# Substitutions in a helical minibinder against a Salmonella enterica baseplate protein

A tryptophan on a β-strand offers the largest side chain at this site on a Salmonella enterica baseplate protein. Around it lie a loop leucine, a proline, and several polar and charged residues. The binder is a helical protein of 81 residues. All structures and binding changes described here come from computation, and none is confirmed by measurement.

Target sequence: MSKEKKRPLTDKVSAKCSPRVAYQIRARLTLFTTADQETTLAAAREAINTWTRSRQTRLGQDIVPNQIIKVLQVDGVYDVALDMPAKKVLQAHEWAECTAIDVTIAGVSDG

Starting binder: SPEEENEVFWMGFKIFLRMEDAETIEELREAIADYERILARMRELVAADPNPSPRAIRRVEDMEYNLAEYKKRLAELEAAQ

In silico complex, binder last:
Amino acid sequence: MSKEKKRPLTDKVSAKCSPRVAYQIRARLTLFTTADQETTLAAAREAINTWTRSRQTRLGQDIVPNQIIKVLQVDGVYDVALDMPAKKVLQAHEWAECTAIDVTIAGVSDG
Amino acid sequence: SPEEENEVFWMGFKIFLRMEDAETIEELREAIADYERILARMRELVAADPNPSPRAIRRVEDMEYNLAEYKKRLAELEAAQ
């Protein structure tokens, strides 16, 4: 049995060399009670979409949760709970690609 | 792998467009630096293949030509500062 084993680790090592680092954004917003919920959500979604697109053509850009939270803090947002992604430091030859964005309203606050 | 080679080449094309579209010397420098890094990765992939395809060899050669042209452009702009 053991001598019939294929060379499986060689292929896995090659696959681990992919320079594309995929991530997803999942965030829950709490809005101020005075904010128009639909307009504020749309603005937050537009801001994060623009931000991800502008970064995906640059190499070595770390995935940093606090930068994402900052982008989502559009006018009307009280707080951002970022469920994904976690921080990831990229190598100089790697690039990050956002494959899904899920931003929802979880509640409201008076402040 | 051929999949990784294509991912690297496609990213190189996006960076090439950044070099073409650069409006400032700083933008051009940053794009050239990224193009150097992605070209280095492309060379590694081709060098790891003992029998690389003519297409893979041409891709590296085209990227090397592009890099040289934009480095010349950057040098001209920096000299004019």
């Amino acid at each position: 049995m053991s001598k019939e084993k294929k060379r499986p680790l060689t292929d896995k090592v090659s696959a681990k060399c992919s320079p594309r680092v995929a991530y997803q954004i999942r965030a829950r917003l709490t809005l101020f009670t005075t904010a128009d919920q639909e307009t504020t959500l749309a603005a937050a979604r537009e801001a994060i979409n623009t931000w991800t697109r502008s970064r995906q053509t640059r190499l070595g850009q770390d995935i940093v949760p606090n930068q994402i939270i900052k982008v989502l803090q559009v006018d009307g947002v009280y707080d951002v709970a970022l469920d994904m992604p976690a921080k990831k430091v990229l190598q100089a030859h790697e690039w990050a690609e956002c494959t899904a964005i899920d931003v929802t309203i979880a509640g409201v606050s008076d402040g | 792998s051929p999949e990784e080679e294509n991912e690297v080449f496609w990213m190189g094309f996006k960076i090439f467009l950044r070099m073409e579209d650069a409006e400032t010397i700083e933008e051009l420098r940053e794009a050239i630096a990224d193009y150097e890094r992605i070209l280095a990765r492309m060379r590694e992939l081709v060098a790891a293949d003992p029998n690389p395809s003519p297409r893979a060899i041409r891709r590296v050669e085209d990227m090397e030509y592009n890099l040289a042209e934009y480095k010349k452009r950057l040098a001209e702009l920096e000299a004019a500062q």

The starting binder meets the target with helices 1 and 2. Its Met11, Ile15 and Ile38 lie against target Leu59, with Met11 and Ile38 also reaching target Trp95. Every substitution is in the binder, and each mutant is compared with the parent, the best design up to that point.

## p.Glu4Ala + p.Val8Phe + p.Met11Leu + p.Arg37Gln

This mutant is a poorer predicted binder and cannot be placed reliably on the target. In the parent, Glu4 and Val8 of helix 1 touch target Pro19, Met11 spans target Thr57, Leu59 and Trp95, and Arg37 of helix 2 rests on target Ala92. A bulky ring at position 8 or a shorter, branched residue at 11 could spoil the fit, but the effects are not separable.

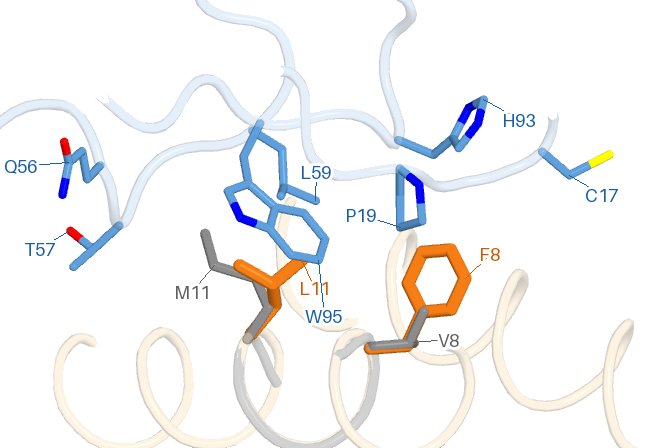
Binder p.Met11Leu and p.Val8Phe, overlaid on the parent pose near target Pro19, Leu59 and Trp95, with old side chains gray, new ones orange and target residues blue. In every panel, a dashed line is a polar contact in that particular model; the discussion ignores those that don't recur across predictions.

## p.Met11Phe

Computed binding goes down with phenylalanine at this helix 1 position, and the pose becomes uncertain. Methionine is unbranched and can bend among target Thr57, Leu59 and Trp95. A rigid ring probably cannot follow that surface, although it is also hydrophobic.

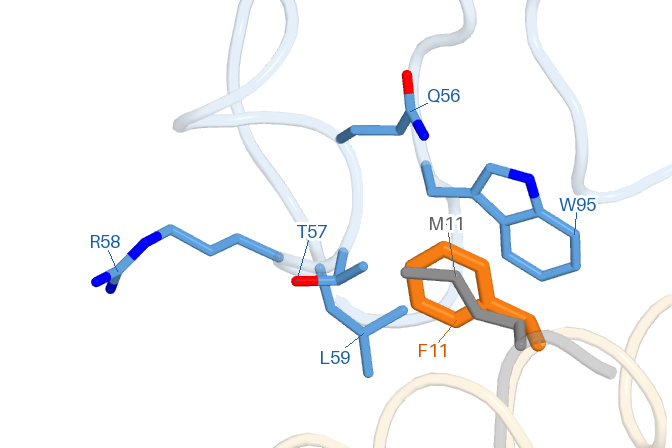
Binder p.Met11Phe beside target Thr57, Leu59 and Trp95.

## p.Lys14Ile

The predicted effect is positive, and this mutant becomes the parent. Both side chains lie against target Thr57 from helix 1. Isoleucine may suit the threonine methyl group better, and it removes a positive charge from the region facing target Arg58. The binder also shifts: its Glu7 now forms a salt bridge with target Arg20, while its Glu30 loses one with Arg58. The gain may therefore extend beyond position 14.

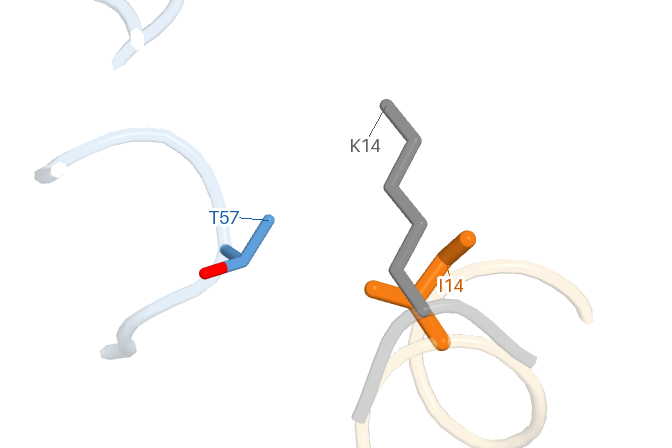
Binder p.Lys14Ile next to target Thr57.

## p.Glu7Lys

Predicted binding is much weaker, and no dependable pose emerges. From helix 1, the parent's Glu7 hydrogen-bonds to target Ser18, touches Pro19 and pairs with Arg20. Lysine cannot make that salt bridge, and in this setting the reversed charge is probably repelled by the arginine.

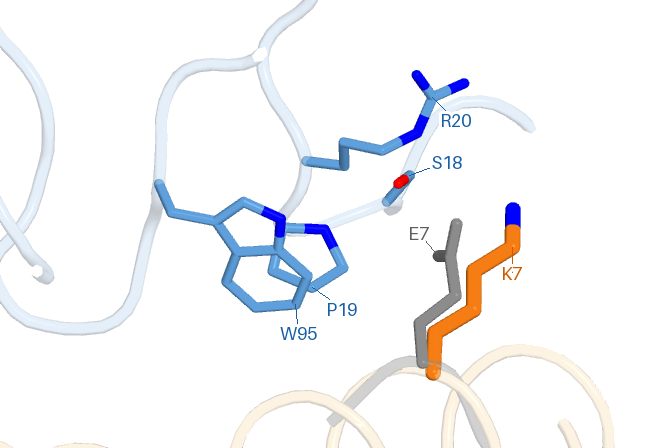
Binder p.Glu7Lys, overlaid on the parent pose by target Ser18, Pro19 and Arg20.

## p.Glu4Ile + p.Met11Lys + p.Ile14Glu + p.Ile15Met

With these helix 1 substitutions, the mutant is expected to be a far weaker binder. Its position on the target is unresolved. Lysine replaces the methionine lying on target Leu59 and Trp95, and glutamate replaces the isoleucine on Thr57. Burying charge there is a plausible cost, though the changes at binder position 4, by target Cys17 and Pro19, and position 15, by Leu59, may contribute.

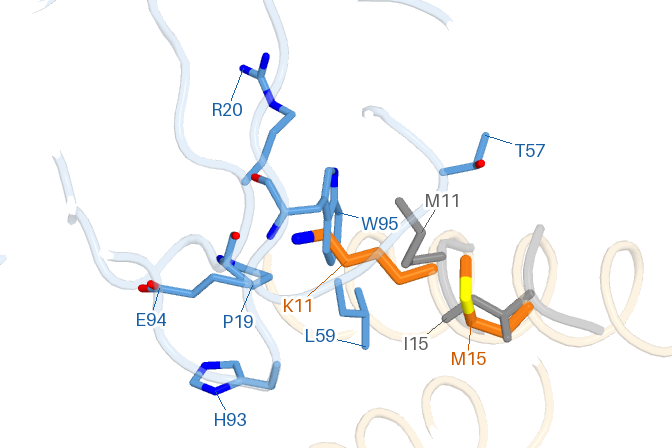
Binder p.Met11Lys and p.Ile15Met, superimposed on the parent pose near target Thr57, Leu59 and Trp95.

## p.Asp34Ile

Computed binding goes down sharply, leaving no trustworthy model of the complex. Asp34, on helix 2, both touches target Leu59 and hydrogen-bonds to its backbone. Isoleucine offers a hydrophobic surface but cannot accept a hydrogen bond, so the loss suggests that this polar anchor matters more than extra nonpolar packing.

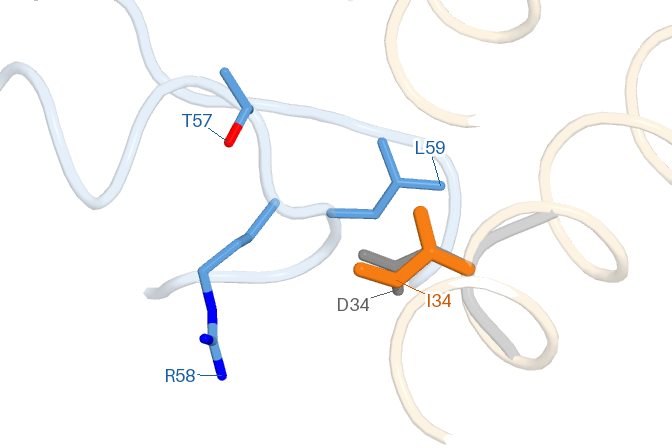
Binder p.Asp34Ile, overlaid on the parent pose at target Thr57, Arg58 and Leu59.

## p.Glu4Arg + p.Ile15Val + p.Arg18Leu + p.Arg37Lys

The predicted effect is strongly negative, and the binder finds no convincing placement. The parent's Arg18, on helix 1, lies along target Thr57 and Arg58 and hydrogen-bonds to the Thr57 backbone, a bond leucine cannot supply. Valine also shortens the side chain facing target Leu59. With further changes beside target Pro19 (position 4) and Ala92 (position 37), no single cause can be assigned.

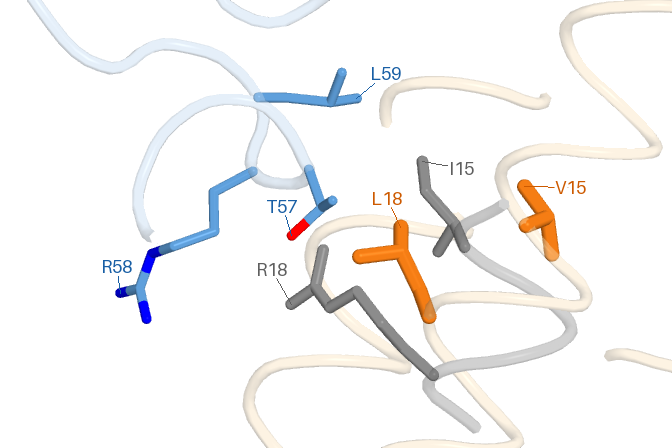
Binder p.Arg18Leu and p.Ile15Val, placed on the parent pose beside target Thr57, Arg58 and Leu59.

## p.Glu7Ala + p.Ile15Val + p.Glu30Ala + p.Arg37Glu

This combination is a much poorer predicted binder, with an ill-defined pose. Alanine at position 7 cannot bond to target Ser18 or Arg20, and valine again trims the residue facing Leu59. On helix 2, the parent's Glu30 only grazes target Arg58, while Arg37 reverses charge beside Ala92. The helix 1 losses seem likelier causes, but they are not isolated here.

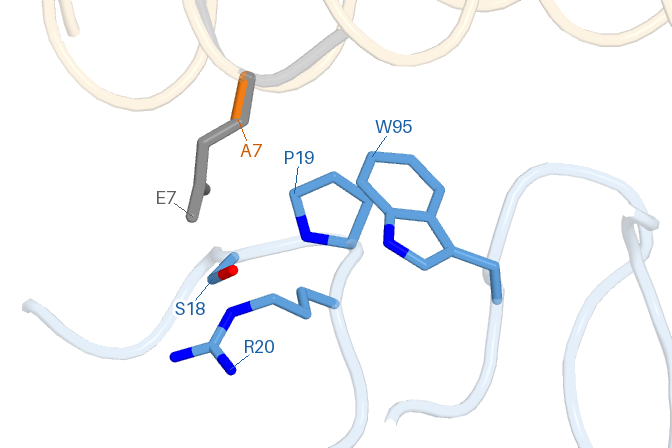
Binder p.Glu7Ala, overlaid on the parent pose near target Ser18, Pro19 and Arg20.

## p.Glu7Asp

Predicted binding is essentially unchanged, so the parent is retained. The shorter acid keeps the salt bridge to target Arg20, gives up the contacts with Ser18 and Pro19, and touches Trp95. In this pose, the charge pairing appears to matter more than side-chain length.

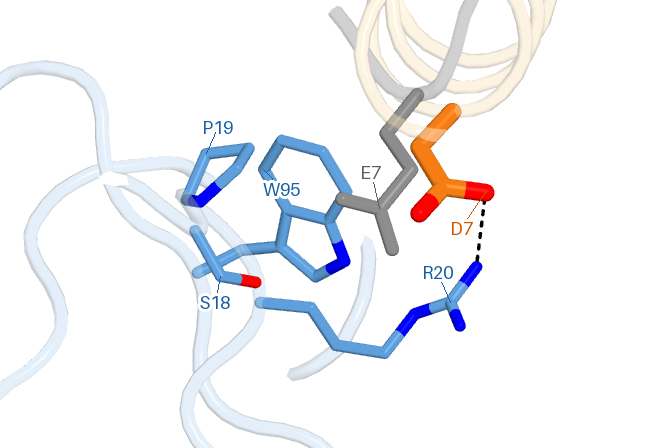
Binder p.Glu7Asp among target Ser18, Pro19, Arg20 and Trp95.

## p.Arg41Ser

Computed binding goes up substantially, and Ser41 is carried forward with Ile14. Arg41 on helix 2 rests against target His93, which serine hardly reaches. The binder repositions so that its Met11 gains contact with target Thr57, Arg37 with Leu59, and Ile38 with Trp95, while its Glu7 leaves Pro19. The long arginine may have been holding the helices away from the hydrophobic patch.

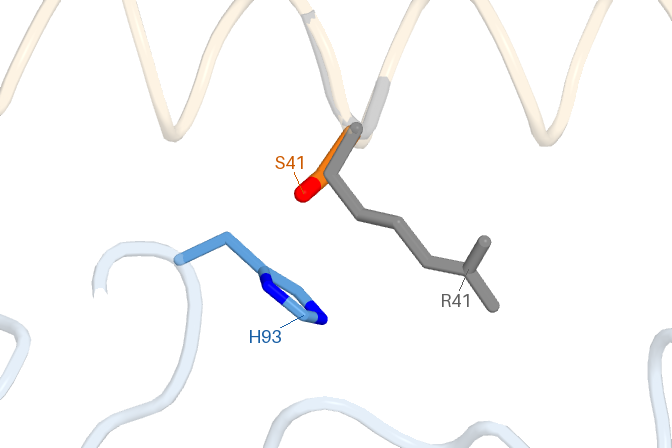
Binder p.Arg41Ser near target His93, with the earlier binder overlaid on the new pose.

## p.Glu7Lys in the Ile14, Ser41 background

Here the lysine mutant is expected to be a much weaker binder. The parent's Glu7 now simply lies against target Arg20, without a salt bridge. Lys7 makes no consistent target contact, and the binder adopts another pose. A positive charge with no acidic partner may be unfavorable so near the arginine.

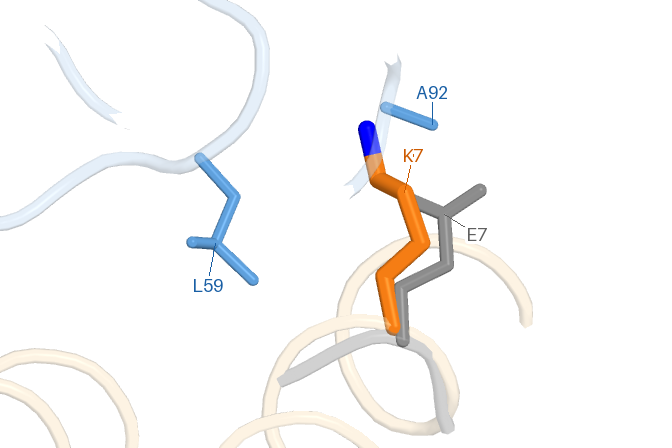
Binder p.Glu7Lys with target Leu59 and Ala92, the parent being superimposed on the new pose.

## p.Leu45Phe

The predicted effect is neutral, and the substitution is not kept. Neither residue at this helix 2 position contacts the target consistently. Elsewhere, binder Glu4 moves from target Pro19 to Ser18, and binder Glu7 and Val8 reach Trp95, with no net benefit.

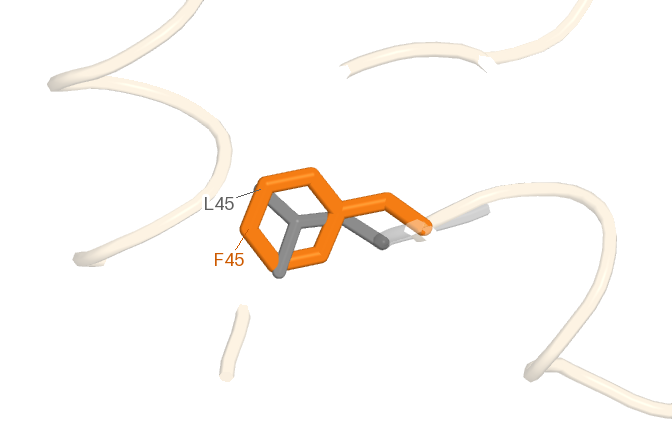
Binder p.Leu45Phe, with no target residue close enough to be drawn.

## p.Ile15Val

Predicted binding is far weaker, and the complex cannot be modelled with confidence. Ile15 extends from helix 1 onto target Leu59. Valine has similar branching but one carbon fewer, so the isoleucine's reach seems necessary to close the packing. The same substitution may have contributed to the losses in the earlier combinations containing it.

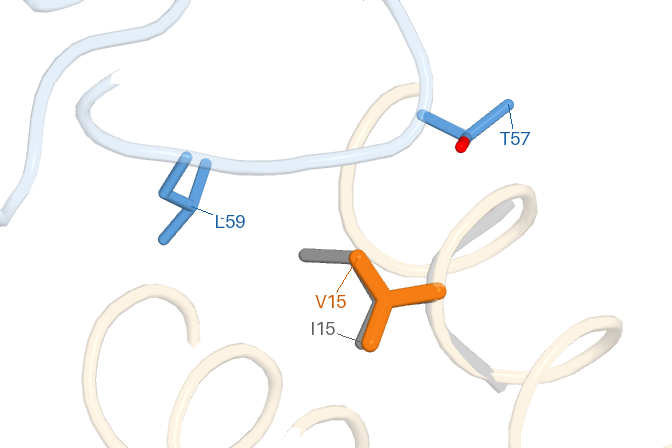
Binder p.Ile15Val, overlaid on the parent pose beside target Thr57 and Leu59.

## p.Pro52Arg

Computed binding stays about level, and the parent stands. Position 52 lies in a binder loop, where neither proline nor arginine holds a contact with the target. The added charge apparently has no lasting partner.

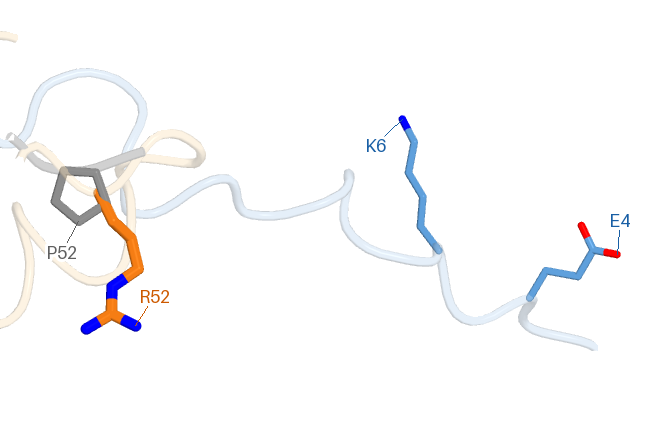
Binder p.Pro52Arg with target Glu4 and Lys6.

## p.Glu4Asp + p.Glu7Trp + p.Val8Leu + p.Arg37Lys

The mutant is a far poorer predicted binder and lacks a reliable pose. In the parent, Glu4 and Val8 touch target Pro19, Glu7 lies on Arg20, and Arg37 reaches Leu59 and Ala92. Tryptophan and leucine may crowd this end of helix 1, while aspartate and lysine may fall short of the old contacts. Their individual shares are unknown.

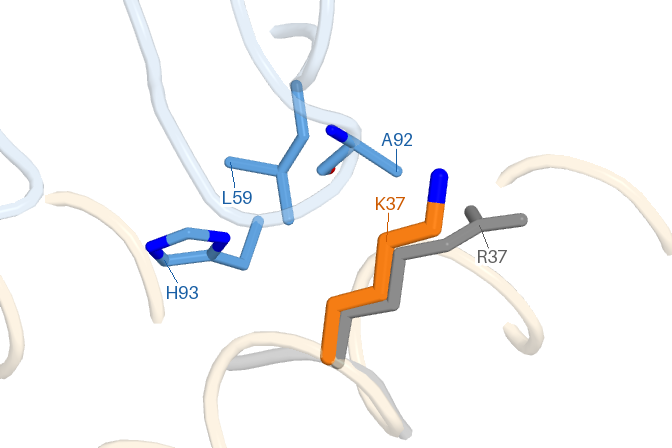
Binder p.Arg37Lys, laid over the parent pose near target Leu59, Ala92 and His93.

## p.Pro50Leu

This mutant is expected to bind about as well as the parent and is not adopted. The loop position has no persistent target contact with either residue, so the larger hydrophobic side chain presumably has nothing to cover.

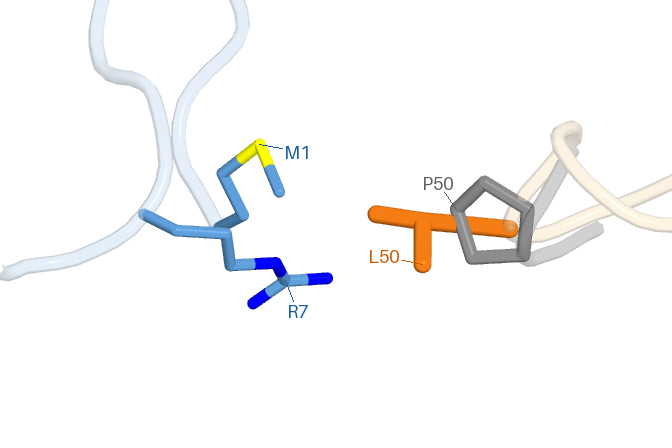
Binder p.Pro50Leu with target Met1 and Arg7, the parent being overlaid on the new pose.

## p.Glu7Lys + p.Val8Thr + p.Leu45Phe + p.Tyr65Glu

Predicted binding is stronger, and all four substitutions are kept. Lys7 remains close to the like charge of target Arg20 but now forms a salt bridge with target Glu97. Thr8 touches target Trp95 as well as Pro19, and Phe45 reaches Pro19 from helix 2. Position 65, on helix 3, stays out of steady contact. Binder Glu4 leaves Pro19 and hydrogen-bonds to target Ser18, and the backbone of binder Ser1 bonds to target Ser14.

Lys7 alone is strongly unfavorable in the predictions and Phe45 alone is neutral, so the benefit depends on context and cannot be credited to one substitution. Binder Glu4 also pairs with Arg20 in this model, which, together with Glu97, may make the lysine acceptable.

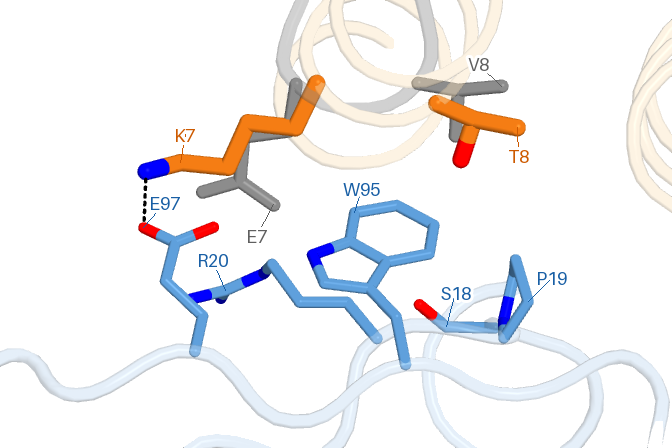
Binder p.Glu7Lys and p.Val8Thr beside target Pro19, Arg20, Trp95 and Glu97.

## The resulting design

The best design overall carries p.Glu7Lys + p.Val8Thr + p.Lys14Ile + p.Arg41Ser + p.Leu45Phe + p.Tyr65Glu. It is a much better predicted binder than the starting design, and its interface is modelled with confidence.

Final binder: SPEEENKTFWMGFIIFLRMEDAETIEELREAIADYERILASMREFVAADPNPSPRAIRRVEDMEENLAEYKKRLAELEAAQ

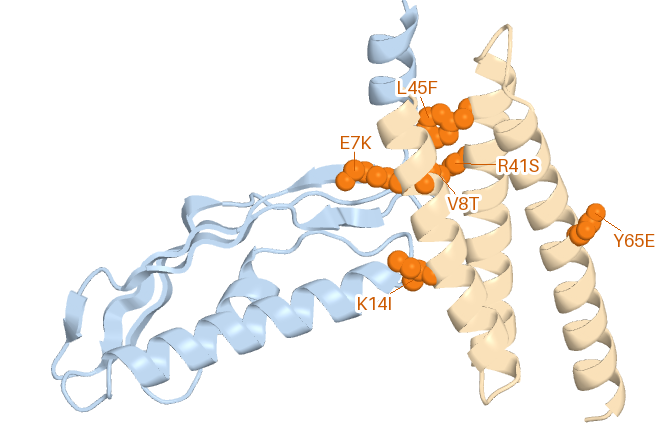
The final complex, with the target pale blue, the binder pale orange and the side chains that differ from the start shown as orange spheres.

## What the target asks of a binder

The predictions favor closely fitted hydrophobic packing around target Leu59 and Trp95, supplied by a flexible Met11, a full-length Ile15 and Ile38 of the binder. Ile14 is preferred to lysine against target Thr57. Beside this patch, binder Asp34 and Arg18 hydrogen-bond to the backbone of target Leu59 and Thr57, although only Asp34 is tested alone. A small serine at binder position 41 appears to let the helices settle onto the site.

Near target Arg20, the models favor an acidic partner, either at binder position 7 or at position 4 with Lys7 reaching target Glu97. In the latter arrangement, binder Thr8 and Phe45 cover target Pro19. The tested changes at binder loop positions 50 and 52 make little difference.

The predictions argue against a rigid ring at binder position 11, a shorter side chain at 15, loss of the hydrogen-bond acceptor at 34, a long arginine at 41, and a lysine at 7 without compensating changes.